The target is the Stage 0 sporulation protein A homolog from Heliorestis.

Target sequence: MTSAERKENKQAILLAEDSSVQQLVIVRQLKKLGYTNLTTVSNGQEAMAMVKAYEYALILMDCEMPILDGFEATLLIRDYEFKLGRHTPIIAVSGHSFDNNAQRYLEKGMDDCLIKPIKIEELKILLEKYLS

Starting antibody Fv, numbered sequentially along each chain: VH: EVQLQESGPSLVKPSQTLSLTCSVTGDSVSDSGWSWIRKFPGNKLEYMGYISYSGRTYYHPSLKSRISITRDTSKNQYYLQLNSVTTEDTATYYCARGGLEYWGQGTSVTVSS VL: DIVLTQSPATLSVTPGDSVSLSCRASQSVGIVLHWYQQKSHESPRLLIKYADELASGIPSRFSGSGSGTDFTLSINSVETEDFGMYFCQQARGKSATFGGGTKLEIK

Here is the predicted structure of the unmutated complex.
């Protein structure tokens, strides 16, 4: 397969996920969808550190992580980005139907939600919605 | 303003269970993650464990067989249990919010016969 | 586990002096390194987050620098209320660890 037959998307995506197995699964799904500029971190403090260092096009943020969870990290990111006039799309990734409530993730400053296990077609639709 | 306050016994006998309570005001226990940290004589700090907003727990590997962190959202409290204590568990115990920006005042616990 | 080594263990100074405290990590922590102050009979107080960002309400005489493995906390013109213990803390991955501390004491 030549590179001309597959459209690569080089927009930078940050994935925050504490499970190394889940990281690998999601990374493979993103690569299948053509996203090749991927960064992974394992907790919310690392996610915040990466946002301070780089401007990502989108963040996939697991809700449950040790040290600093995805909701707490999102609040920190929003406060930081407010100073810059910036709003990076942050997508909650959750195994809980309670976290799927739009009121909850919107109150914490997230833009949308995916429920685990992530279906690749749902991921595709969501990425197309938030990435140009 | 988030405030945390530890409570529990100051003296526990070896082989017993240490039980501590953290009472939280200014935030809901169910809206954030919460930690227990201890400081040994000699000023060494140890991160003991964490309970998430959904009640899932993460423990330091050295304590995993003896530690339990739980919560009661109706009382806005979370708890530490440390089983089978020894004199090496003598420390000041702190509760803290997940990002460690807010700490309780600490409670001193001595494990002695 | 990532080990944080703080030096010096004790630093004796006169109010008005400027000082630097070192924290070295056994492997890179990026900028996920925080500094705490703890005075006698008090709980730890967050001073610096993410290597160089002052926490809310912290005086500008405090500053932090570094990334990766080498980090510094600086105090410009030490005041009498600054004496106490200083700890660095990292939170890369799933582990959180603290350094052994530096005691800042009056000469």
């Amino acid at each position: 397969m030549t590179s001309a037959e597959r459209k690569e998307n080089k927009q930078a995506i940050l994935l925050a996920e504490d499970s190394s197995v889940q990281q690998l699964v999601i990374v493979r799904q993103l690569k299948k969808l053509g996203y090749t500029n991927l960064t992974t971190v394992s907790n919310g403090q690392e996610a915040m550190a990466m946002v301070k260092a780089y401007e990502y096009a989108l963040i996939l943020m697991d809700c449950e992580m040790p040290i600093l969870d995805g909701f707490e990290a999102t609040l920190l990111i929003r406060d930081y980005e407010f100073k810059l006039g910036r709003h990076t799309p942050i997508i909650a990734v959750s195994g809980h139907s309670f976290d799927n409530n739009a009121q909850r993730y919107l109150e914490k400053g997230m833009d949308d939600c995916l429920i685990k296990p992530i279906k690749i077609e749902e991921l595709k639709i969501l990425l197309e919605k938030y990435l140009s | 303003e988030v405030q945390l306050q530890e409570s529990g016994p100051s003296l526990v006998k070896p082989s017993q269970t240490l039980s501590l309570t953290c009472s939280v005001t200014g935030d809901s226990v169910s809206d954030s993650g919460w930690s227990w940290i201890r400081k040994f004589p000699g000023n060494k700090l140890e991160y003991m464990g964490y309970i998430s907003y959904s009640g899932r727990t993460y423990y330091h590997p050295s304590l995993k067989s003896r530690i339990s962190i739980t919560r009661d959202t109706s009382k806005n409290q979370y708890y530490l249990q440390l089983n089978s204590v020894t004199t090496e568990d003598t420390a000041t115990y702190y509760c803290a919010r997940g990002g460690l920006e807010y700490w309780g005042q600490g409670t001193s616990v001595t494990v002695s016969s | 586990d990532i080990v944080l080594t703080q030096s010096p263990a004790t630093l004796s100074v006169t109010p008005g002096d400027s000082v630097s405290l070192s924290c070295r990590a056994s492997q890179s922590v990026g900028i996920v390194l925080h500094w705490y102050q703890q005075k006698s009979h008090e709980s730890p107080r967050l001073l610096i987050k993410y290597a160089d960002e002052l926490a809310s309400g912290i005086p500008s005489r405090f500053s932090g620098s570094g990334s990766g493995t080498d980090f510094t906390l600086s105090i410009n013109s030490v005041e009498t209320e600054d004496f106490g213990m200083y700890f660095c803390q990292q939170a890369r991955g799933k582990s959180a660890t603290f350094g052994g501390g530096t005691k800042l004491e009056i000469k």

All structures and outcomes here, including any effect on binding, are computed predictions rather than measurements.

The first step, VL V32L, is far inferior to the starting design by the score. V32 lies in CDR-L1, against the target's helical residues Q45 and E46. With leucine there, the model finds no reliable pose for the complex. One more carbon and a branch farther from the backbone may be awkward in these surroundings, but without a pose the cause remains open. Valine stays.

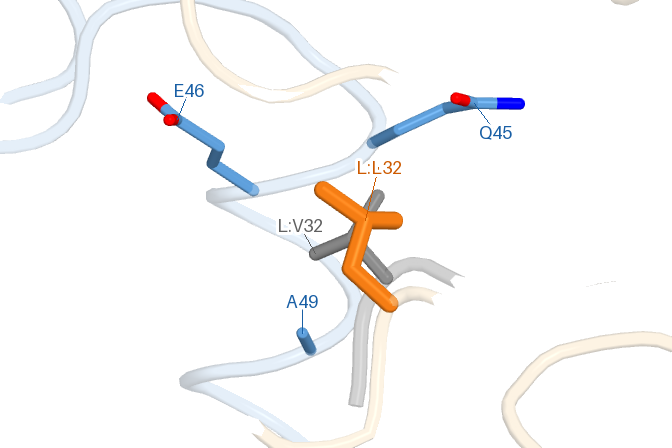
VL V32L beside target Q45, E46 and A49, with the old side chain in gray, the new one in orange and the target's residues in blue. Throughout, dashed lines are the polar contacts of just the one model drawn; the text follows the consensus of the predictions, so the two can differ.

VL G93W, in CDR-L3, also scores far below the start. The glycine hydrogen bonds through its backbone to target N43 and E46, whereas the tryptophan variant has no dependable placement on the target. Glycine lets a loop come very close to another surface and take conformations that other residues resist. A large indole plausibly interferes with one or both, and the swap is dropped.

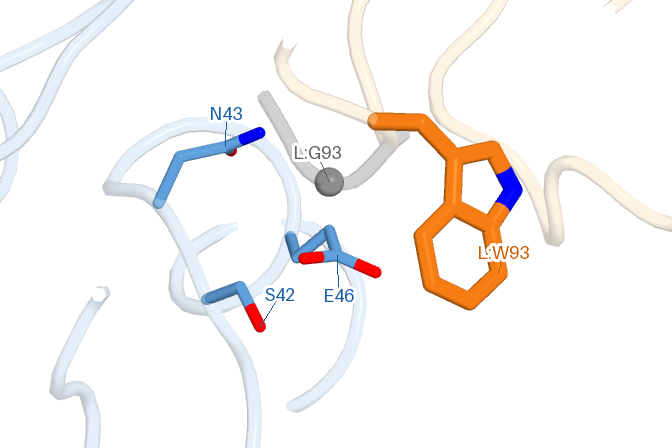
VL G93W near target S42, N43 and E46, with the variant laid onto the earlier design's pose.

With VH G98M, the design is again much inferior by the score. This CDR-H3 glycine only grazes target I67 and E72, and methionine leaves the pose uncertain. Sparse contact need not mean spare room: the loop may depend on the small size or flexibility of glycine to lie against the target.

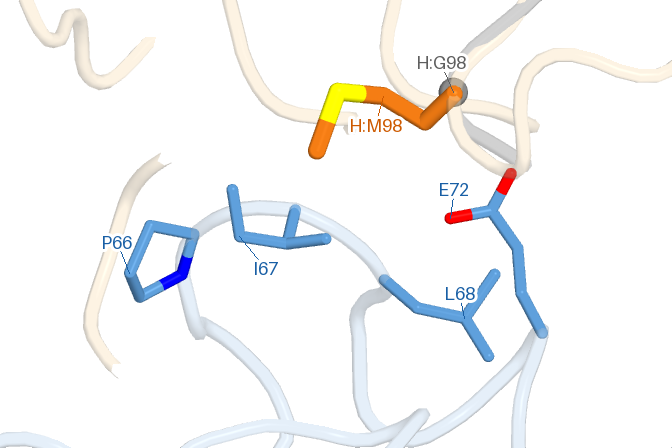
VH G98M near target P66, I67, L68 and E72, with the variant superimposed on the earlier design's pose.

VL I31L is superior by the score and becomes the best design so far. In CDR-L1, the isoleucine rests against target A49 and K52, while the leucine makes only light contact with A49 and A53. The contacts thus do not explain the gain. The two side chains are isomers, and moving the branch away from the backbone may let the loop settle more comfortably beside the helix.

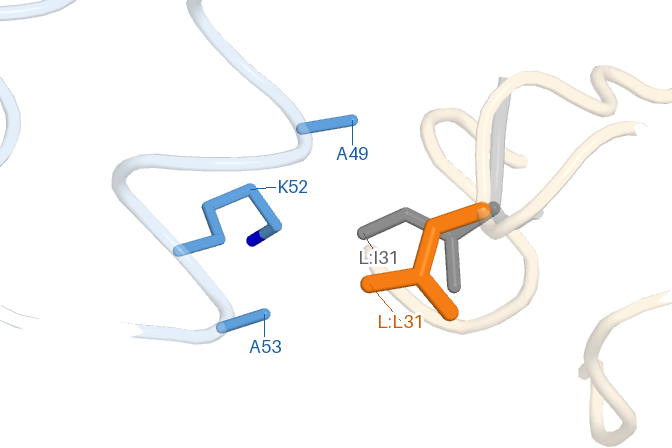
VL I31L alongside target A49, K52 and A53.

Adding VH S32R gives another superior score, and the swap is carried forward. The CDR-H1 serine scarcely reaches target E72. Arginine is long enough to lie along that glutamate and form a salt bridge with it, a likely source of the improvement. Nearby, VH Y50 gains contact with target L68 and hydrogen bonds to both the side chain and backbone of D69, while VH S52 loses its packing against E64.

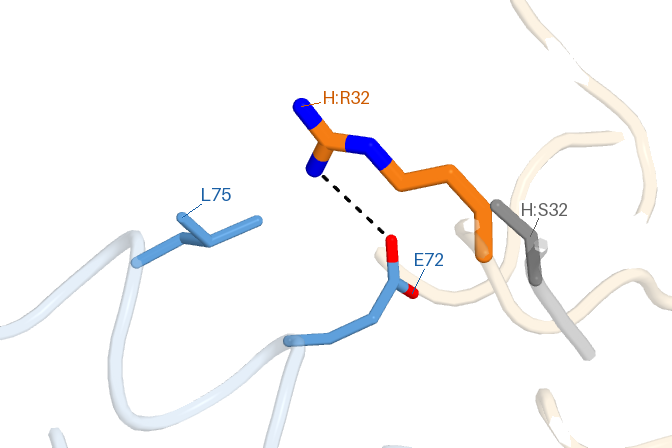
VH S32R with target E72 and L75.

The next step joins VH E101F to VL V32L/E53D, and the score finds it superior to the best design so far. In CDR-H3, E101 has no lasting contact with the target, and phenylalanine just brushes Q45. VL L32 sits against Q45 and E46 as valine did. In CDR-L2, shortening E53 to aspartate gives up a salt bridge to target K52 and leaves only slight contact. VH Y50 trades its new contacts with L68 and D69 for a hydrogen bond to the backbone of M65, VH S52 again meets E64, and VH R32 now lies near the like charge of target K108.

Removing an unpaired charge at VH 101 could help beside an acidic surface, but no single swap can be credited. Leucine at VL 32, so costly in the first step, is accommodated here, which suggests that its effect depends on the rest of the antibody. All three swaps are kept.

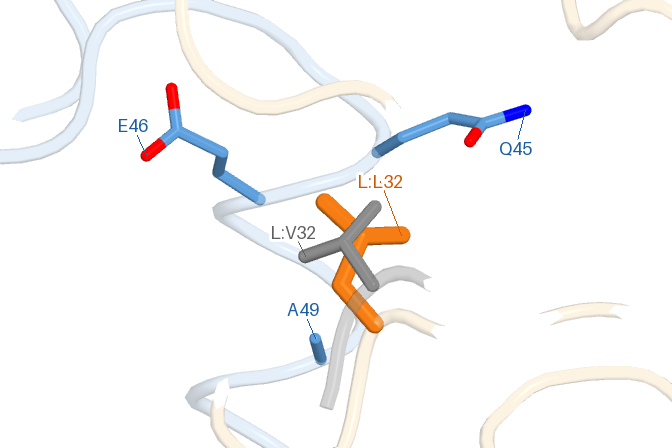
VL V32L, one of the three swaps, beside target Q45, E46 and A49.

VL L32Y proves far inferior by the score. Leucine contacts target Q45 and E46, while tyrosine shifts along the helix to E46 and A49, and VH Y53 picks up a contact with target H96. The rigid ring apparently cannot take the place that valine or leucine occupies beside Q45. Leucine remains.

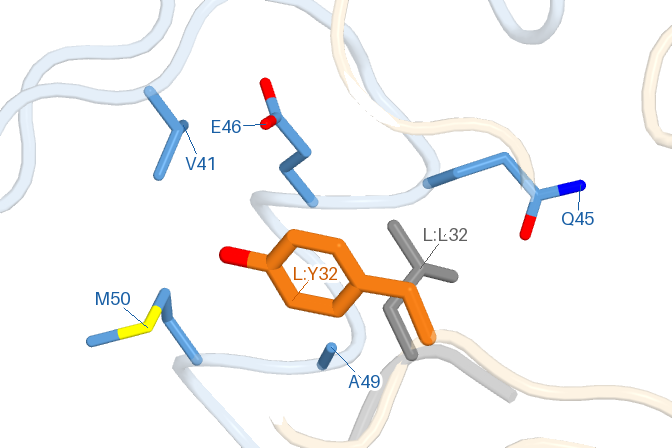
VL L32Y among target V41, Q45, E46, A49 and M50.

Combining VH Y58N with VL L31N/S95I yields a much inferior score. In CDR-H2, Y58 hydrogen bonds to target D18 and packs against P66, and the shorter asparagine keeps only the proline contact. VL N31 leaves K52 and A53 to rest on A49 and hydrogen bond to its backbone. At VL 95, in CDR-L3, isoleucine touches I67 as faintly as serine does.

Elsewhere, VH R56 gains a salt bridge to E64, but VH R32 loses its bridge to E72 and the backbone of VL Y50 loses a hydrogen bond to K52. The new contacts evidently do not compensate, although the blame cannot be divided among the swaps. None is retained.

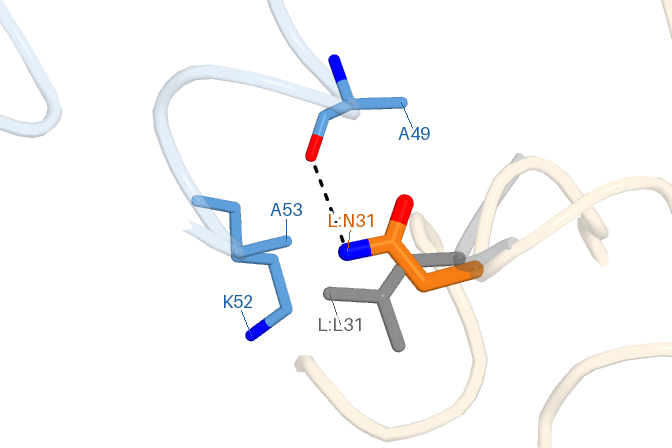
VL L31N, one of the three swaps, next to target A49, K52 and A53.

By the score, VH Y53G is far inferior to the best design so far. This CDR-H2 tyrosine spreads over target C63, E64, D69 and F71, and glycine maintains none of those contacts. VH S52 also stops packing against E64, and a new hydrogen bond from VL Y50 to Q45 does not make up the difference. The broad ring probably anchors this loop, covering polar and nonpolar groups together, and it stays in place.

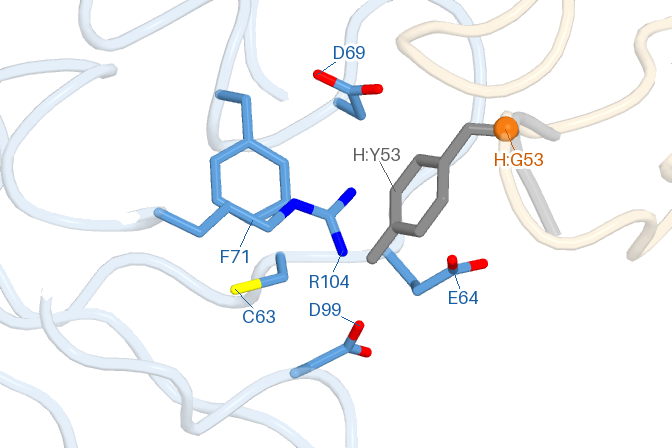
VH Y53G facing target C63, E64, D69, F71, D99 and R104.

VL D53G leaves the score essentially unchanged. Aspartate and glycine both make only marginal contact with target K52, so there seems to be little to lose. The same truncation to glycine thus matters greatly for a well-packed ring and hardly at all for this peripheral side chain. The best design so far keeps D53.

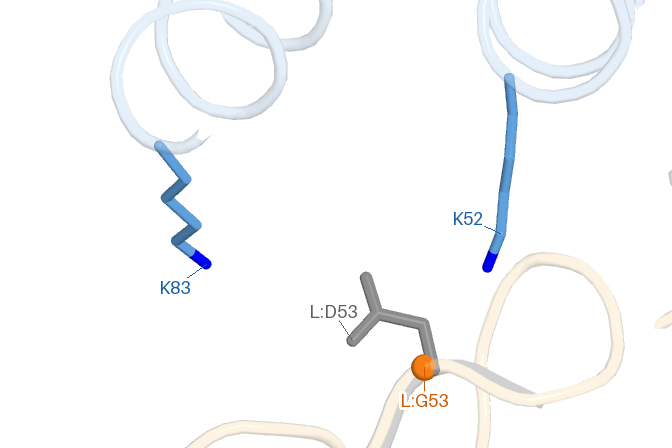
VL D53G near target K52 and K83.

VH S54Y together with VL A91V/S95D is inferior by a wide margin. The CDR-H2 serine hydrogen bonds to target E64, whereas tyrosine lies against H96 and F98 instead. In CDR-L3, valine contacts Q45 but lacks the backbone hydrogen bond that A91 makes to N43, and D95 loses the faint contact with I67. VH D31 gains a salt bridge to target R104, while VH R32 parts from E72 and VH G99 loses its backbone hydrogen bond to Q45. The larger side chains may shift the antibody away from several polar partners at once, though their separate effects are unknown. The set is discarded.

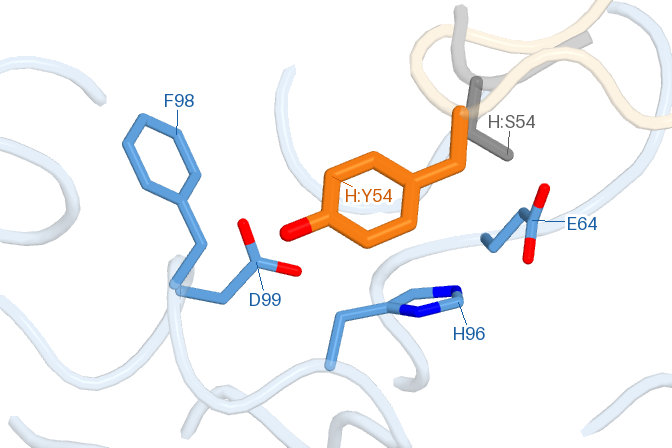
VH S54Y, one of the three swaps, with target E64, H96, F98 and D99.

For VL G93R, the score is far inferior. In place of the glycine's backbone hydrogen bonds to target N43 and E46, there is no trustworthy pose at all. Arginine could in principle pair with E46, yet it fares as tryptophan did. With two chemically different large residues giving the same result, space or backbone geometry is the likelier constraint, and G93 stays.

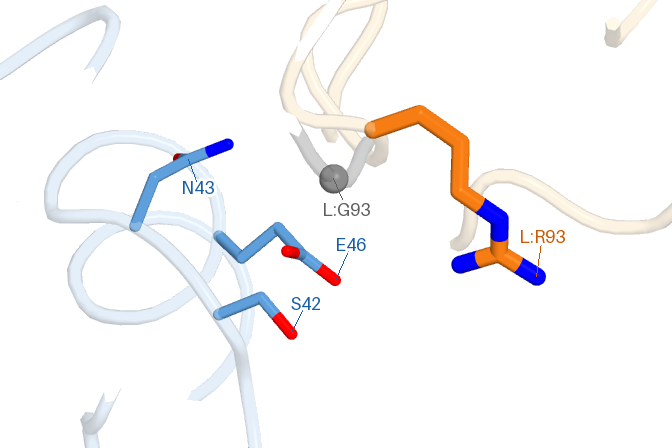
VL G93R near target S42, N43 and E46, with the variant overlaid on the earlier design's pose.

The combination of VH R32S and VL L31I/S95T scores far below the best design so far. VH S32 once more hardly reaches target E72, giving up the salt bridge while also removing the positive charge near K108. VL I31 returns to A49 and K52, and T95, like serine, only skims I67. VH R97 takes over the pairing with E72, but the hydrogen bonds from VH Y58 to D18 and from VH G99 to Q45 disappear. Two of these swaps undo earlier gains, which fits the decline, though a contribution from threonine cannot be excluded. None is adopted.

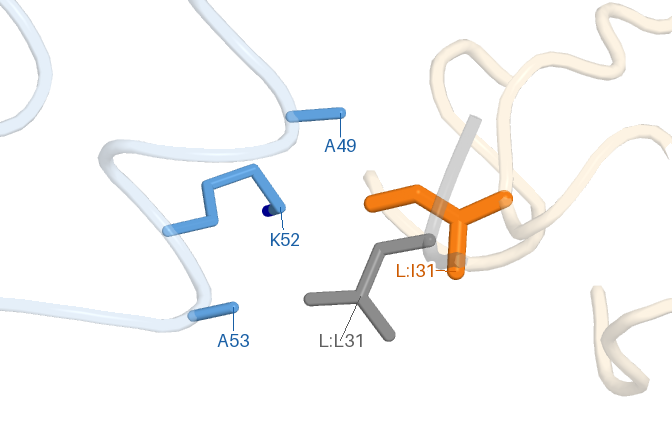
VL L31I, one of the three swaps, beside target A49, K52 and A53.

VH S54T/Y58T with VL H34Y is likewise much inferior by the score. T54 preserves the hydrogen bond to target E64 and adds packing against E64 and H96. In CDR-L1, Y34 keeps the histidine's hydrogen bond to Q45 and also packs against it. T58, however, loses the bond to D18 and nearly all contact with P66. VH R32 again loses its bridge to E72, and VL L31 comes away from K52 and A53. Losing the VH 58 ring is one plausible cause, but the added bulk at the other two positions could also displace the antibody. These swaps are not kept.

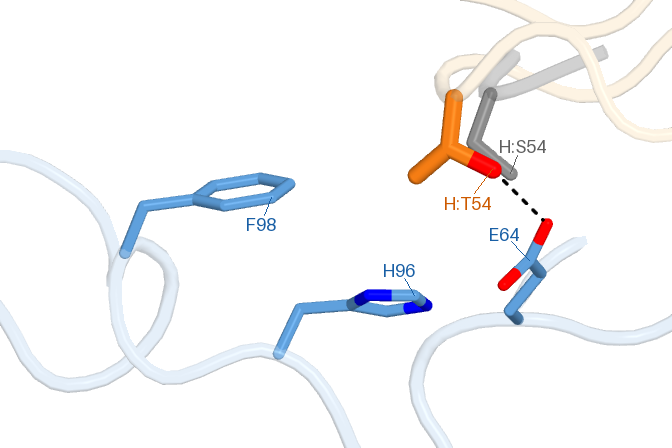
VH S54T, one of the three swaps, with target E64, H96 and F98.

The best design overall carries VH S32R/E101F and VL I31L/V32L/E53D. It is far superior to the start by the score, and its interface is predicted with confidence.

Final sequences: VH: EVQLQESGPSLVKPSQTLSLTCSVTGDSVSDRGWSWIRKFPGNKLEYMGYISYSGRTYYHPSLKSRISITRDTSKNQYYLQLNSVTTEDTATYYCARGGLFYWGQGTSVTVSS VL: DIVLTQSPATLSVTPGDSVSLSCRASQSVGLLLHWYQQKSHESPRLLIKYADDLASGIPSRFSGSGSGTDFTLSINSVETEDFGMYFCQQARGKSATFGGGTKLEIK

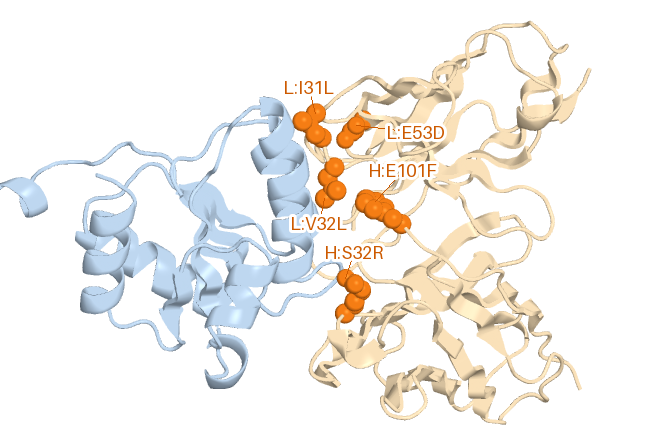
The whole final complex, with the target in pale blue, the antibody in pale orange and the side chains that differ from the start as orange spheres.

Against the target loop from C63 to D69, the predictions favor aromatic side chains: VH Y47, Y50 and Y58 around P66 and I67, and VH Y53 reaching across to F71. Of these, only Y53 is tested alone. Small hydroxyl groups at VH S52 and S54 supply hydrogen bonds to E64. Positive side chains suit the surrounding acids, with VH R32 paired to E72, VH R56 to D18 and VL R92 to E46.

Along the helix from Q45 to A53, the predictions favor moderate aliphatic side chains, with leucine at VL 31 and, in the final context, at VL 32. VL H34 hydrogen bonds to Q45, VL Y50 covers M48, A49 and K52, and VL D52 pairs with K52, while VL 53 needs little side chain. Close backbone contacts from VL A91, VL G93 and VH G99 complete the fit to N43, Q45, E46 and I67.

The predictions argue against large residues at VL G93 or VH G98, tyrosine at VL 32 and removal of the VH Y53 ring. They also disfavor the combinations that shorten VH Y58 or break the salt bridge from VH R32 to E72, even when new contacts appear elsewhere.